The surface this nanobody covered on its target, shikimate kinase from Eubacteriales, was a largely helical patch of aromatic and aliphatic side chains with charged residues alongside. All structures and binding outcomes here were computational estimates, and none was measured.

Target: MRQIYYIGGSPCCGKSTVAELIAKKYNFQYFKVDDLLEVYINKGAKLGKPLLSKISEMSLDKIWLREPEVQNLEEQYIYNEMFEFILEDLNKLNNDVPIITEGAAFLPNLMSKSGVGKSNYICIVPTNEFQYEKYSQRPWVMQYLEGCSNKELAFENWMKRDYLFADTVLKEALKLGYSTLVVDGKRTIDENLDIIEEVFKFK

Starting nanobody: EVQLVESGGGLVQAGGSLRLSCAASGSTVSIEFIGWYRQAPGKQRVVVASILGSIYKSYSNSVKGRFTISRDNAKNTVYLQMNSLKPEDTAVYYCWLEDDDGDEYWGQGTQVTVSS

The predicted pose of the binder on its target:
Amino acid sequence: MRQIYYIGGSPCCGKSTVAELIAKKYNFQYFKVDDLLEVYINKGAKLGKPLLSKISEMSLDKIWLREPEVQNLEEQYIYNEMFEFILEDLNKLNNDVPIITEGAAFLPNLMSKSGVGKSNYICIVPTNEFQYEKYSQRPWVMQYLEGCSNKELAFENWMKRDYLFADTVLKEALKLGYSTLVVDGKRTIDENLDIIEEVFKFK
Amino acid sequence: EVQLVESGGGLVQAGGSLRLSCAASGSTVSIEFIGWYRQAPGKQRVVVASILGSIYKSYSNSVKGRFTISRDNAKNTVYLQMNSLKPEDTAVYYCWLEDDDGDEYWGQGTQVTVSS
Repeated sequence: MRQIYYIGGSPCCGKSTVAELIAKKYNFQYFKVDDLLEVYINKGAKLGKPLLSKISEMSLDKIWLREPEVQNLEEQYIYNEMFEFILEDLNKLNNDVPIITEGAAFLPNLMSKSGVGKSNYICIVPTNEFQYEKYSQRPWVMQYLEGCSNKELAFENWMKRDYLFADTVLKEALKLGYSTLVVDGKRTIDENLDIIEEVFKFK
Repeated sequence: EVQLVESGGGLVQAGGSLRLSCAASGSTVSIEFIGWYRQAPGKQRVVVASILGSIYKSYSNSVKGRFTISRDNAKNTVYLQMNSLKPEDTAVYYCWLEDDDGDEYWGQGTQVTVSS
């Protein structure tokens, strides 16, 4: 049986850093979903998948200035549409070496439907305060948003969309009995790694 | 540690094209934001094109429709295709990224000069 360990949840949580540490410490293959998102969007658009086609054509205003609730719902549909491509690529990896993978695309409902065990998944989300503080202090955030016609509204919508996404996946993970970790900046990366190692039963 | 090396700059006539490349090496840390900045003589360094979270591309108004940012993850390289170049595009172009931990990395820059 192939051993795959999934870190889901939302941005701002150090998921990639922990995944890299695990891959190095245990000699696992590391599958970086985020490196392939543009490939999956283009593939889905060519296949006529509705949300992947939509996002492939959206302006920055259409991405950020619509209601955060709509943005959150569409983000989940996007991950649902690309999940088969993620699975195809995971299945191409060497069966003899465990895989660590991470990404917001690993929604709790998709993990449950795929039969992913409770020792093989953790959902990691930030507190709203930690997320807001992280992005509001970064000068590149407003520089990136200069491409929008209303950068202040875009930022507010982005923060609310990410909060709604984190809240949604946290609640889904808890309902399904998956482990969760809420990041508020008080733990070091090594402390978070220790928690994740216990969930995955590496110790 | 991440090291960024830009290439592809040079002298080009107005209306011409250049393709800048940024090769990243040394680390596998998560990239939150990556993009291209430029600094014209006597001016502040400003973003011209960027990618947030691998999905969301943004362009400054001065380059929309003319510049295209793209990424080749197999080569760990980010590109800036610059078409319809104007003299006001003359600048040192920098590749920049910020990882998930907030650490920023800059390349050394590559000069682009657009003659009239």

Initially, binder F33, L52, Y56 and W96 gathered around target W140 and Y144, while binder K57 and E98 formed salt bridges. Each candidate carried substitutions in the binder and was compared with the incumbent, the best design so far.

## Candidate 1

Predicted binding deteriorated sharply after Y56->I and D100->R. Isoleucine kept the tyrosine's contacts with target I63, W64 and Y144. Arginine traded a backbone hydrogen bond to target K134 for a hydrogen bond to S16 and a salt bridge to D34, but sat near positively charged K15. Repulsion or the lost ring may have outweighed those gains.

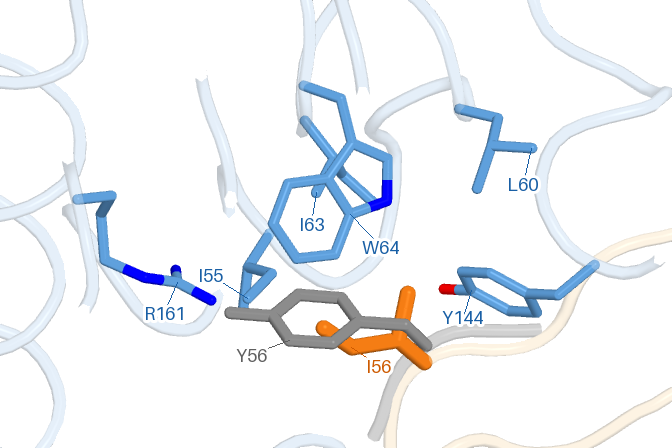
Y56->I beside target I63, W64 and Y144, with the old side chain gray, the new orange and target residues blue. Throughout, dashed lines are the polar contacts of just the one model drawn; the text counts only contacts that most of the models share.

## Candidate 2

The F33->S, Y56->R variant's computed affinity was far below the incumbent's. In CDR1, F33 had rested against target W140 and Y144, and CDR2's Y56 had also covered hydrophobic surface. The variant could not be placed reliably, plausibly because polar side chains replaced both rings.

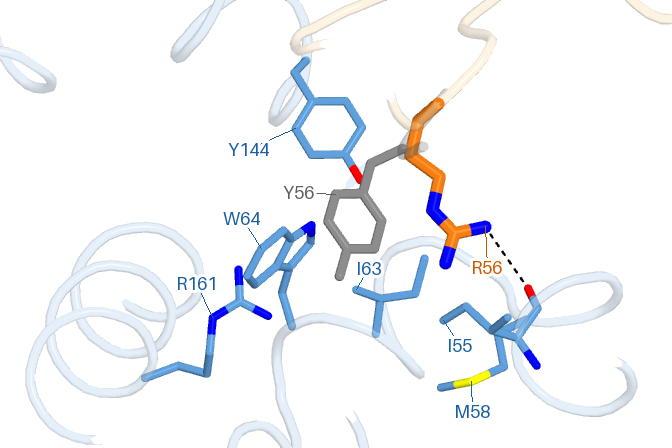
Y56->R with target I63, W64, Y144 and R161.

## Candidate 3

With L52->D and I55->V, the prediction was much weaker binding. In CDR2, L52 had nestled against target W140, Y144 and W158, and binder I55 against target L37 and I41. No dependable pose emerged. Burying a carboxylate among aromatics seemed the likelier problem, though valine also offered less packing surface.

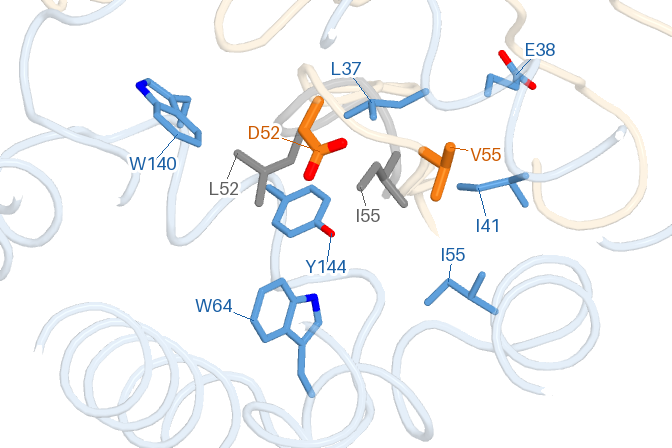
I55->V and L52->D laid onto the earlier pose, near target L37, I41, W140 and Y144.

## Candidate 4

Modelled binding remained comparable after T28->V and F33->Y, so neither was kept. Binder position 28 went from grazing target E20 and K32 to bonding with K32 through its backbone. Tyrosine preserved the packing on target W140 and Y144, with no evident benefit from its hydroxyl.

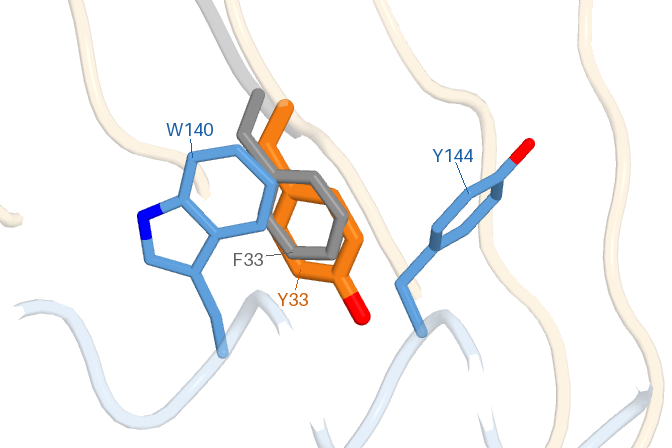
F33->Y against target W140 and Y144.

## Candidate 5

Expected affinity was far lower for S58->Y with G102->E. Binder S58 had touched target Y144 and hydrogen-bonded to its backbone, whereas G102 in CDR3 only brushed target R138. Tyrosine may have been too bulky, but the pose was too uncertain to tell.

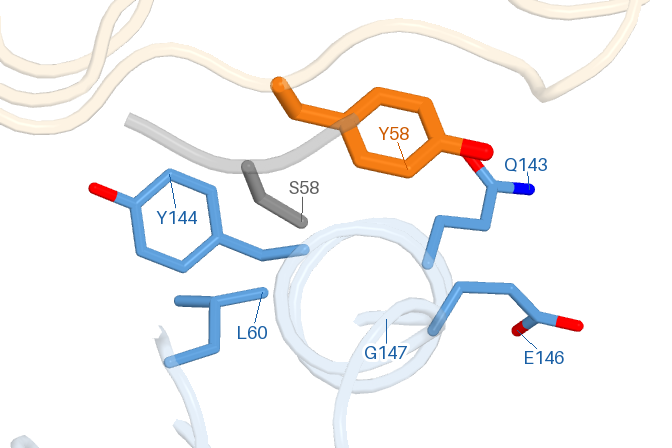
S58->Y near target L60, Q143 and Y144.

## Candidate 6

As for S30->G with F33->Y, it was predicted to bind about the same and was set aside. Binder S30 had only skimmed target S16 and E20, and glycine still skimmed S16. Tyrosine again met target W140 and Y144, suggesting that either ring served.

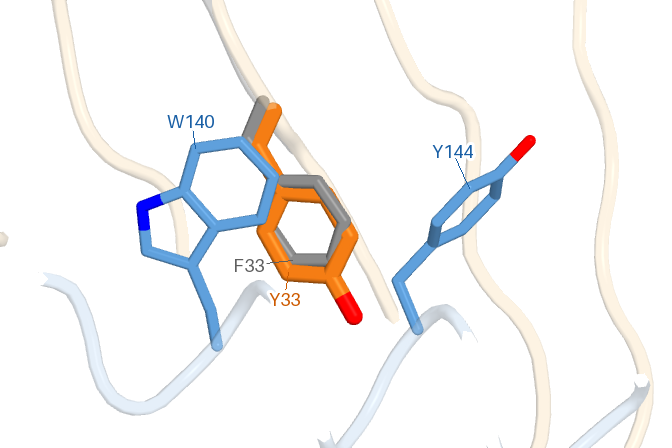
F33->Y beside target W140 and Y144.

## Candidate 7

Computed binding fell steeply after L52->S and Y56->S, leaving no trustworthy pose. Both original residues had packed around target Y144, and small polar serines probably could not cover that hydrophobic patch.

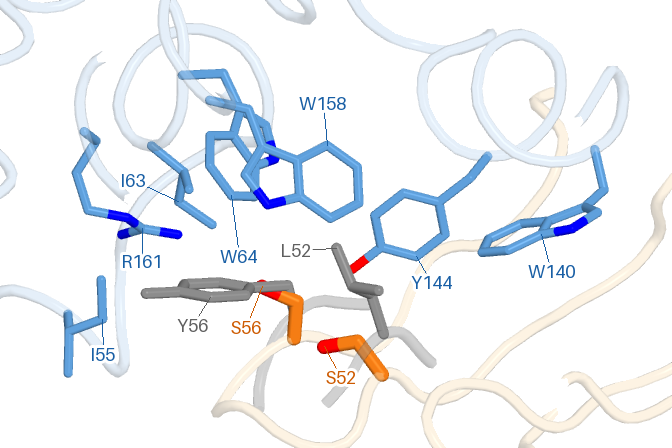
Y56->S and L52->S among target W64, W140, Y144 and W158.

## Candidate 8

The K57->V, E98->F variant's predicted affinity was much lower. Binder K57 had paired with target E38, while binder E98 had paired with target R138 and hydrogen-bonded to W140. The new arrangement was uncertain, but neither hydrophobic side chain could have supplied those bonds.

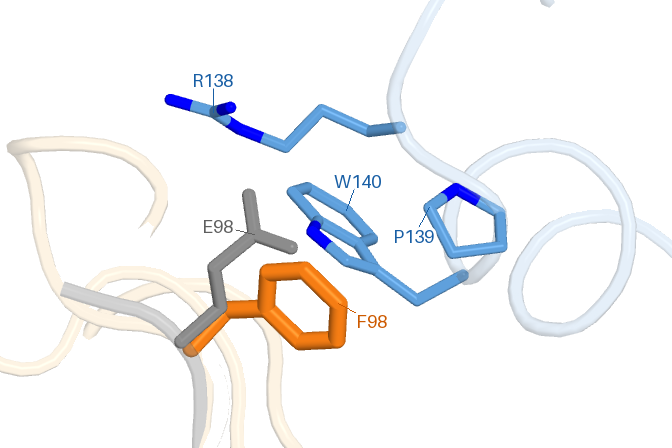
E98->F near target R138, P139 and W140.

## Candidate 9

For L52->W with Y56->W, the computed verdict was far worse binding, with no convincing placement. Leucine and tyrosine had already lain against the target's aromatic rings, so two tryptophans may have overcrowded the site.

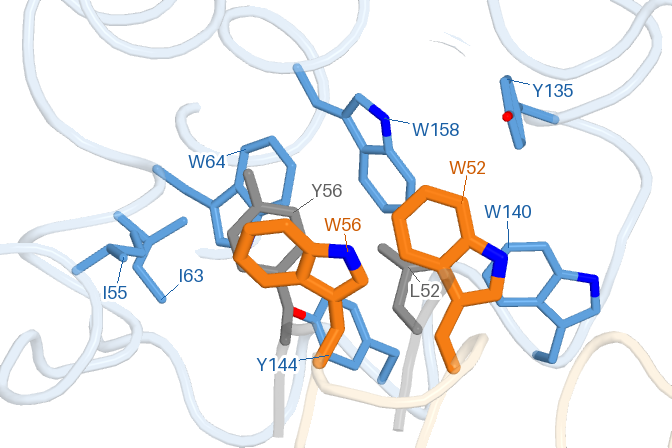
Y56->W and L52->W among target W64, W140, Y144 and W158.

## Candidate 10

Predicted binding improved after D100->E and G102->E, making this the incumbent. Binder D100 had offered only a backbone bond to target K134. The longer glutamate hydrogen-bonded to target S16 and the backbone of G14 and K15, a phosphate-binding type of motif that suits anions. Binder E102 formed salt bridges with target K134 and R138, where glycine had contributed little, and binder E32 also paired with R138. Either substitution could have driven the gain, but tolerance of E102 pointed to S58->Y as candidate 5's problem.

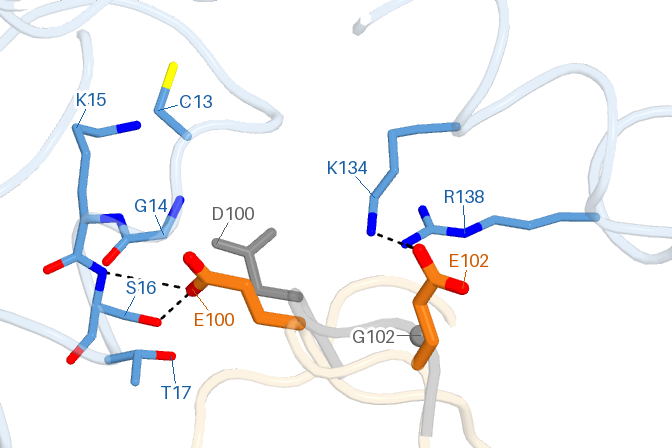
D100->E and G102->E with target G14, K15, S16, K134 and R138.

## Candidate 11

Modelled affinity with S50->Y and Y59->H was far below the new incumbent's. The original residues had made only glancing contact with target Y144 and G147, respectively. A ring at binder position 50 may not have fitted, though without a reliable pose the cause stayed open.

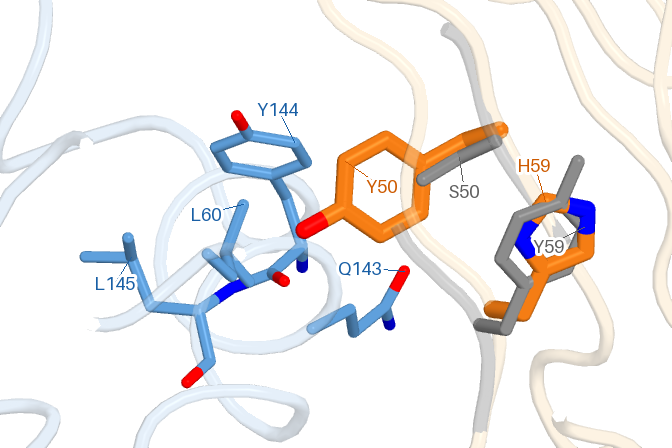
S50->Y and Y59->H laid onto the earlier pose, near target L60, Q143 and Y144.

## Candidate 12

With Y56->V and K57->V, the nanobody was expected to bind much worse. In the incumbent, Y56 packed against target I63 and W64 and hydrogen-bonded to R161, while binder K57 paired with target E38. Valines lacked both the reach and the polar groups, perhaps explaining why no clear pose emerged.

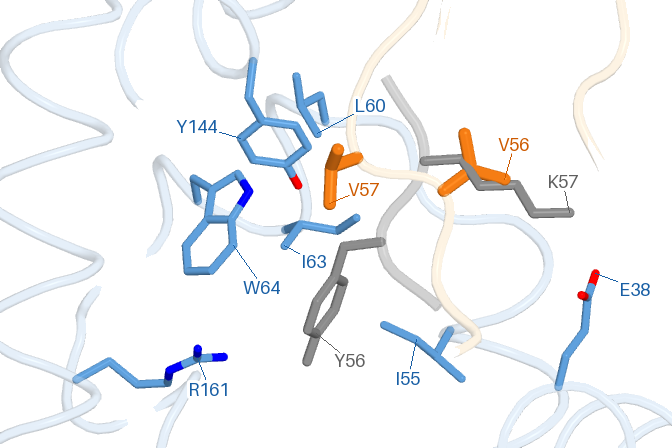
Y56->V and K57->V laid onto the earlier pose, near target E38, I63, W64 and R161.

## Candidate 13

Computed binding deteriorated badly after F33->Q and Y59->F. Glutamine still touched target W140 and Y144, and binder position 59 stayed peripheral. Binder E100 gained a hydrogen bond to target T17, while binder E32 lost its packing on target Y135. These small shifts hardly explained the drop, though an amide may have packed less well than a ring.

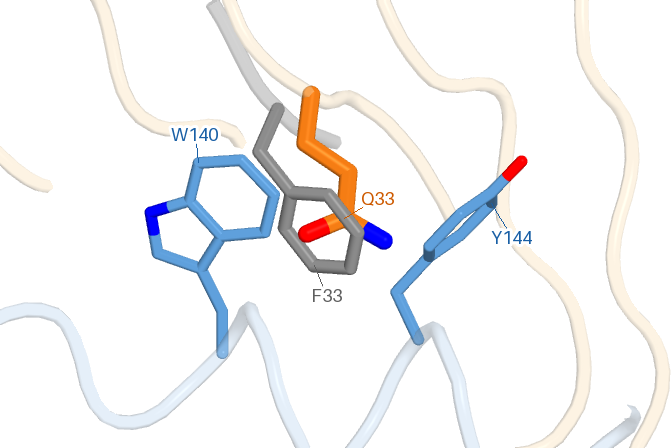
F33->Q against target W140 and Y144.

## Candidate 14

The S50->W, S58->M variant's predicted affinity was far lower, and its placement doubtful. Both serines had sat by target Y144, with binder S58 bonding to its backbone and touching target L60. As in candidates 5 and 11, added bulk was a plausible cause.

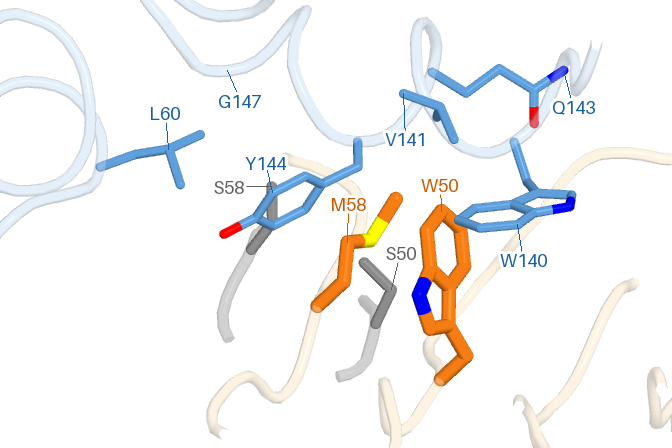
S58->M and S50->W near target L60, W140 and Y144.

## Candidate 15

For L52->M with K57->H, the prediction was roughly unchanged binding, so the incumbent stayed. Methionine kept leucine's aromatic partners and added target W64, while histidine replaced the salt bridge to target E38 with a hydrogen bond. Elsewhere, binder Y37 and E100 gained contacts and E32 lost some, so the effects may have cancelled.

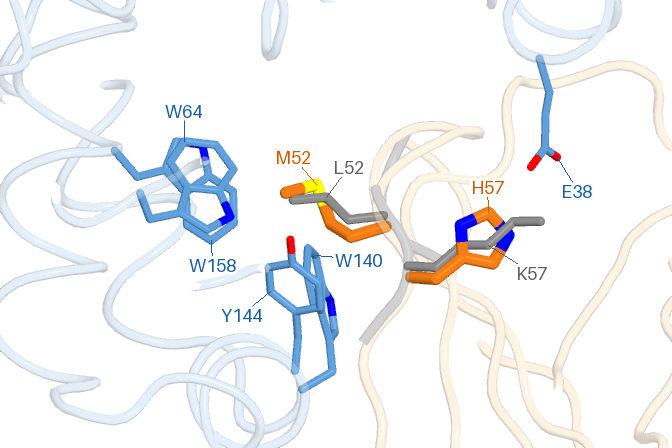
L52->M and K57->H with target E38, W64, W140, Y144 and W158.

## Candidate 16

Modelled binding improved after G53->R and S54->G, and both were carried forward. Binder G53 had made no lasting contact. Arginine lay against target P11 and W158, hydrogen-bonded to Y135 and formed a salt bridge with D162, apparently offsetting the nearby positive R161. Binder position 54 lost its bond to the backbone of target D34, while binder S30 gained a bond to that residue. Glycine's flexibility may have helped arginine fit, but neither was tested alone.

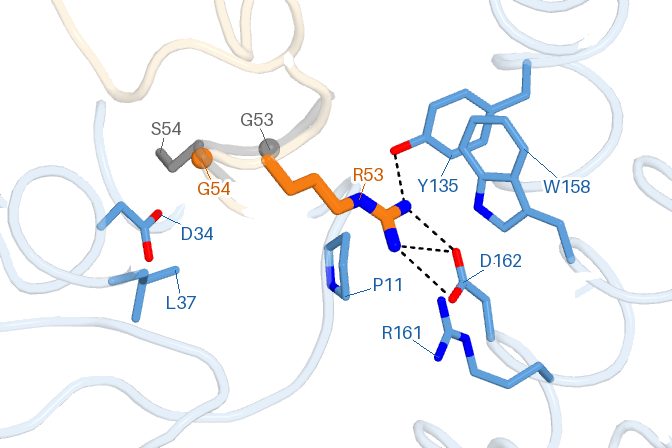
G53->R and S54->G with target P11, D34, Y135, W158, R161 and D162.

## Candidate 17

Expected affinity was higher with E98->S and E102->D, and both were kept. Serine retained the hydrogen bond and packing with target W140 but gave up the salt bridge to R138. Binder D102 took over that pairing, where E102 had by then only packed against target K134 and R138. Binder E100 also gained bonds to target T17 while losing one to G14. The shorter side chains may have let CDR3 settle more comfortably.

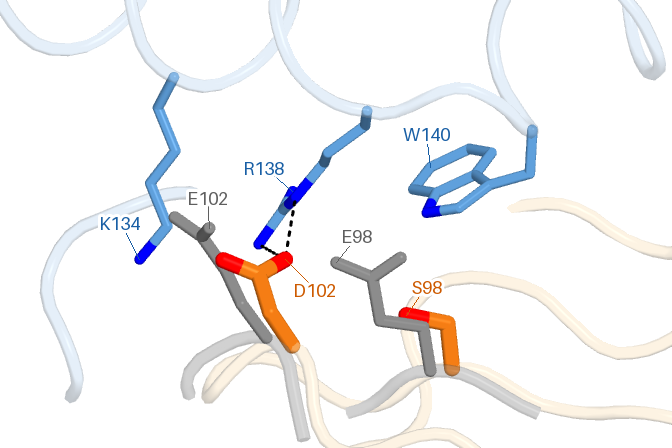
E102->D and E98->S beside target K134, R138 and W140.

## What the predictions favored

Candidate 17 was the best design overall, with a confidently modelled interface and far better predicted binding than the start. It carried G53->R, S54->G, E98->S, D100->E and G102->D.

Final nanobody: EVQLVESGGGLVQAGGSLRLSCAASGSTVSIEFIGWYRQAPGKQRVVVASILRGIYKSYSNSVKGRFTISRDNAKNTVYLQMNSLKPEDTAVYYCWLSDEDDDEYWGQGTQVTVSS

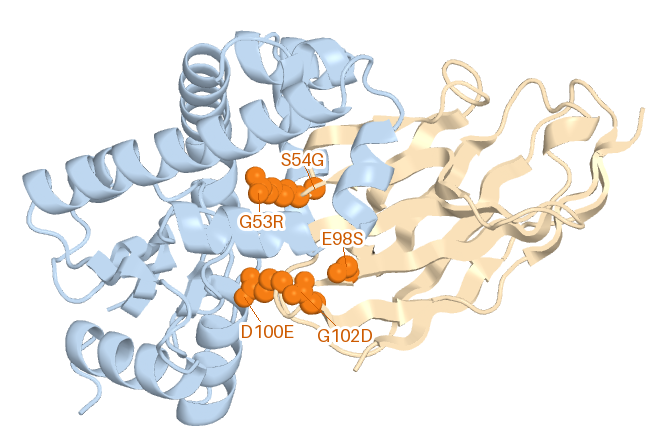
The final complex, with the target pale blue, the binder pale orange and side chains changed from the start as orange spheres.

The predictions favored a closely fitted hydrophobic core over target W64, W140, Y144 and W158: phenylalanine or tyrosine at binder position 33, leucine or methionine at 52, and tyrosine at 56. Around it, they favored binder R53 reaching target D162 with glycine next to it, a hydrogen-bond donor at 57 facing target E38, and a polar residue at 98 bonding to target W140. CDR3 did best with glutamate at 100 against target G14 through T17 and an acid at 102 by target R138.

Because substitutions came in pairs, these individual preferences remained inferences. The predictions argued against bulk at binder positions 50 and 58, against polar or oversized replacements in the core, and against swapping salt-bridging residues for hydrophobic ones.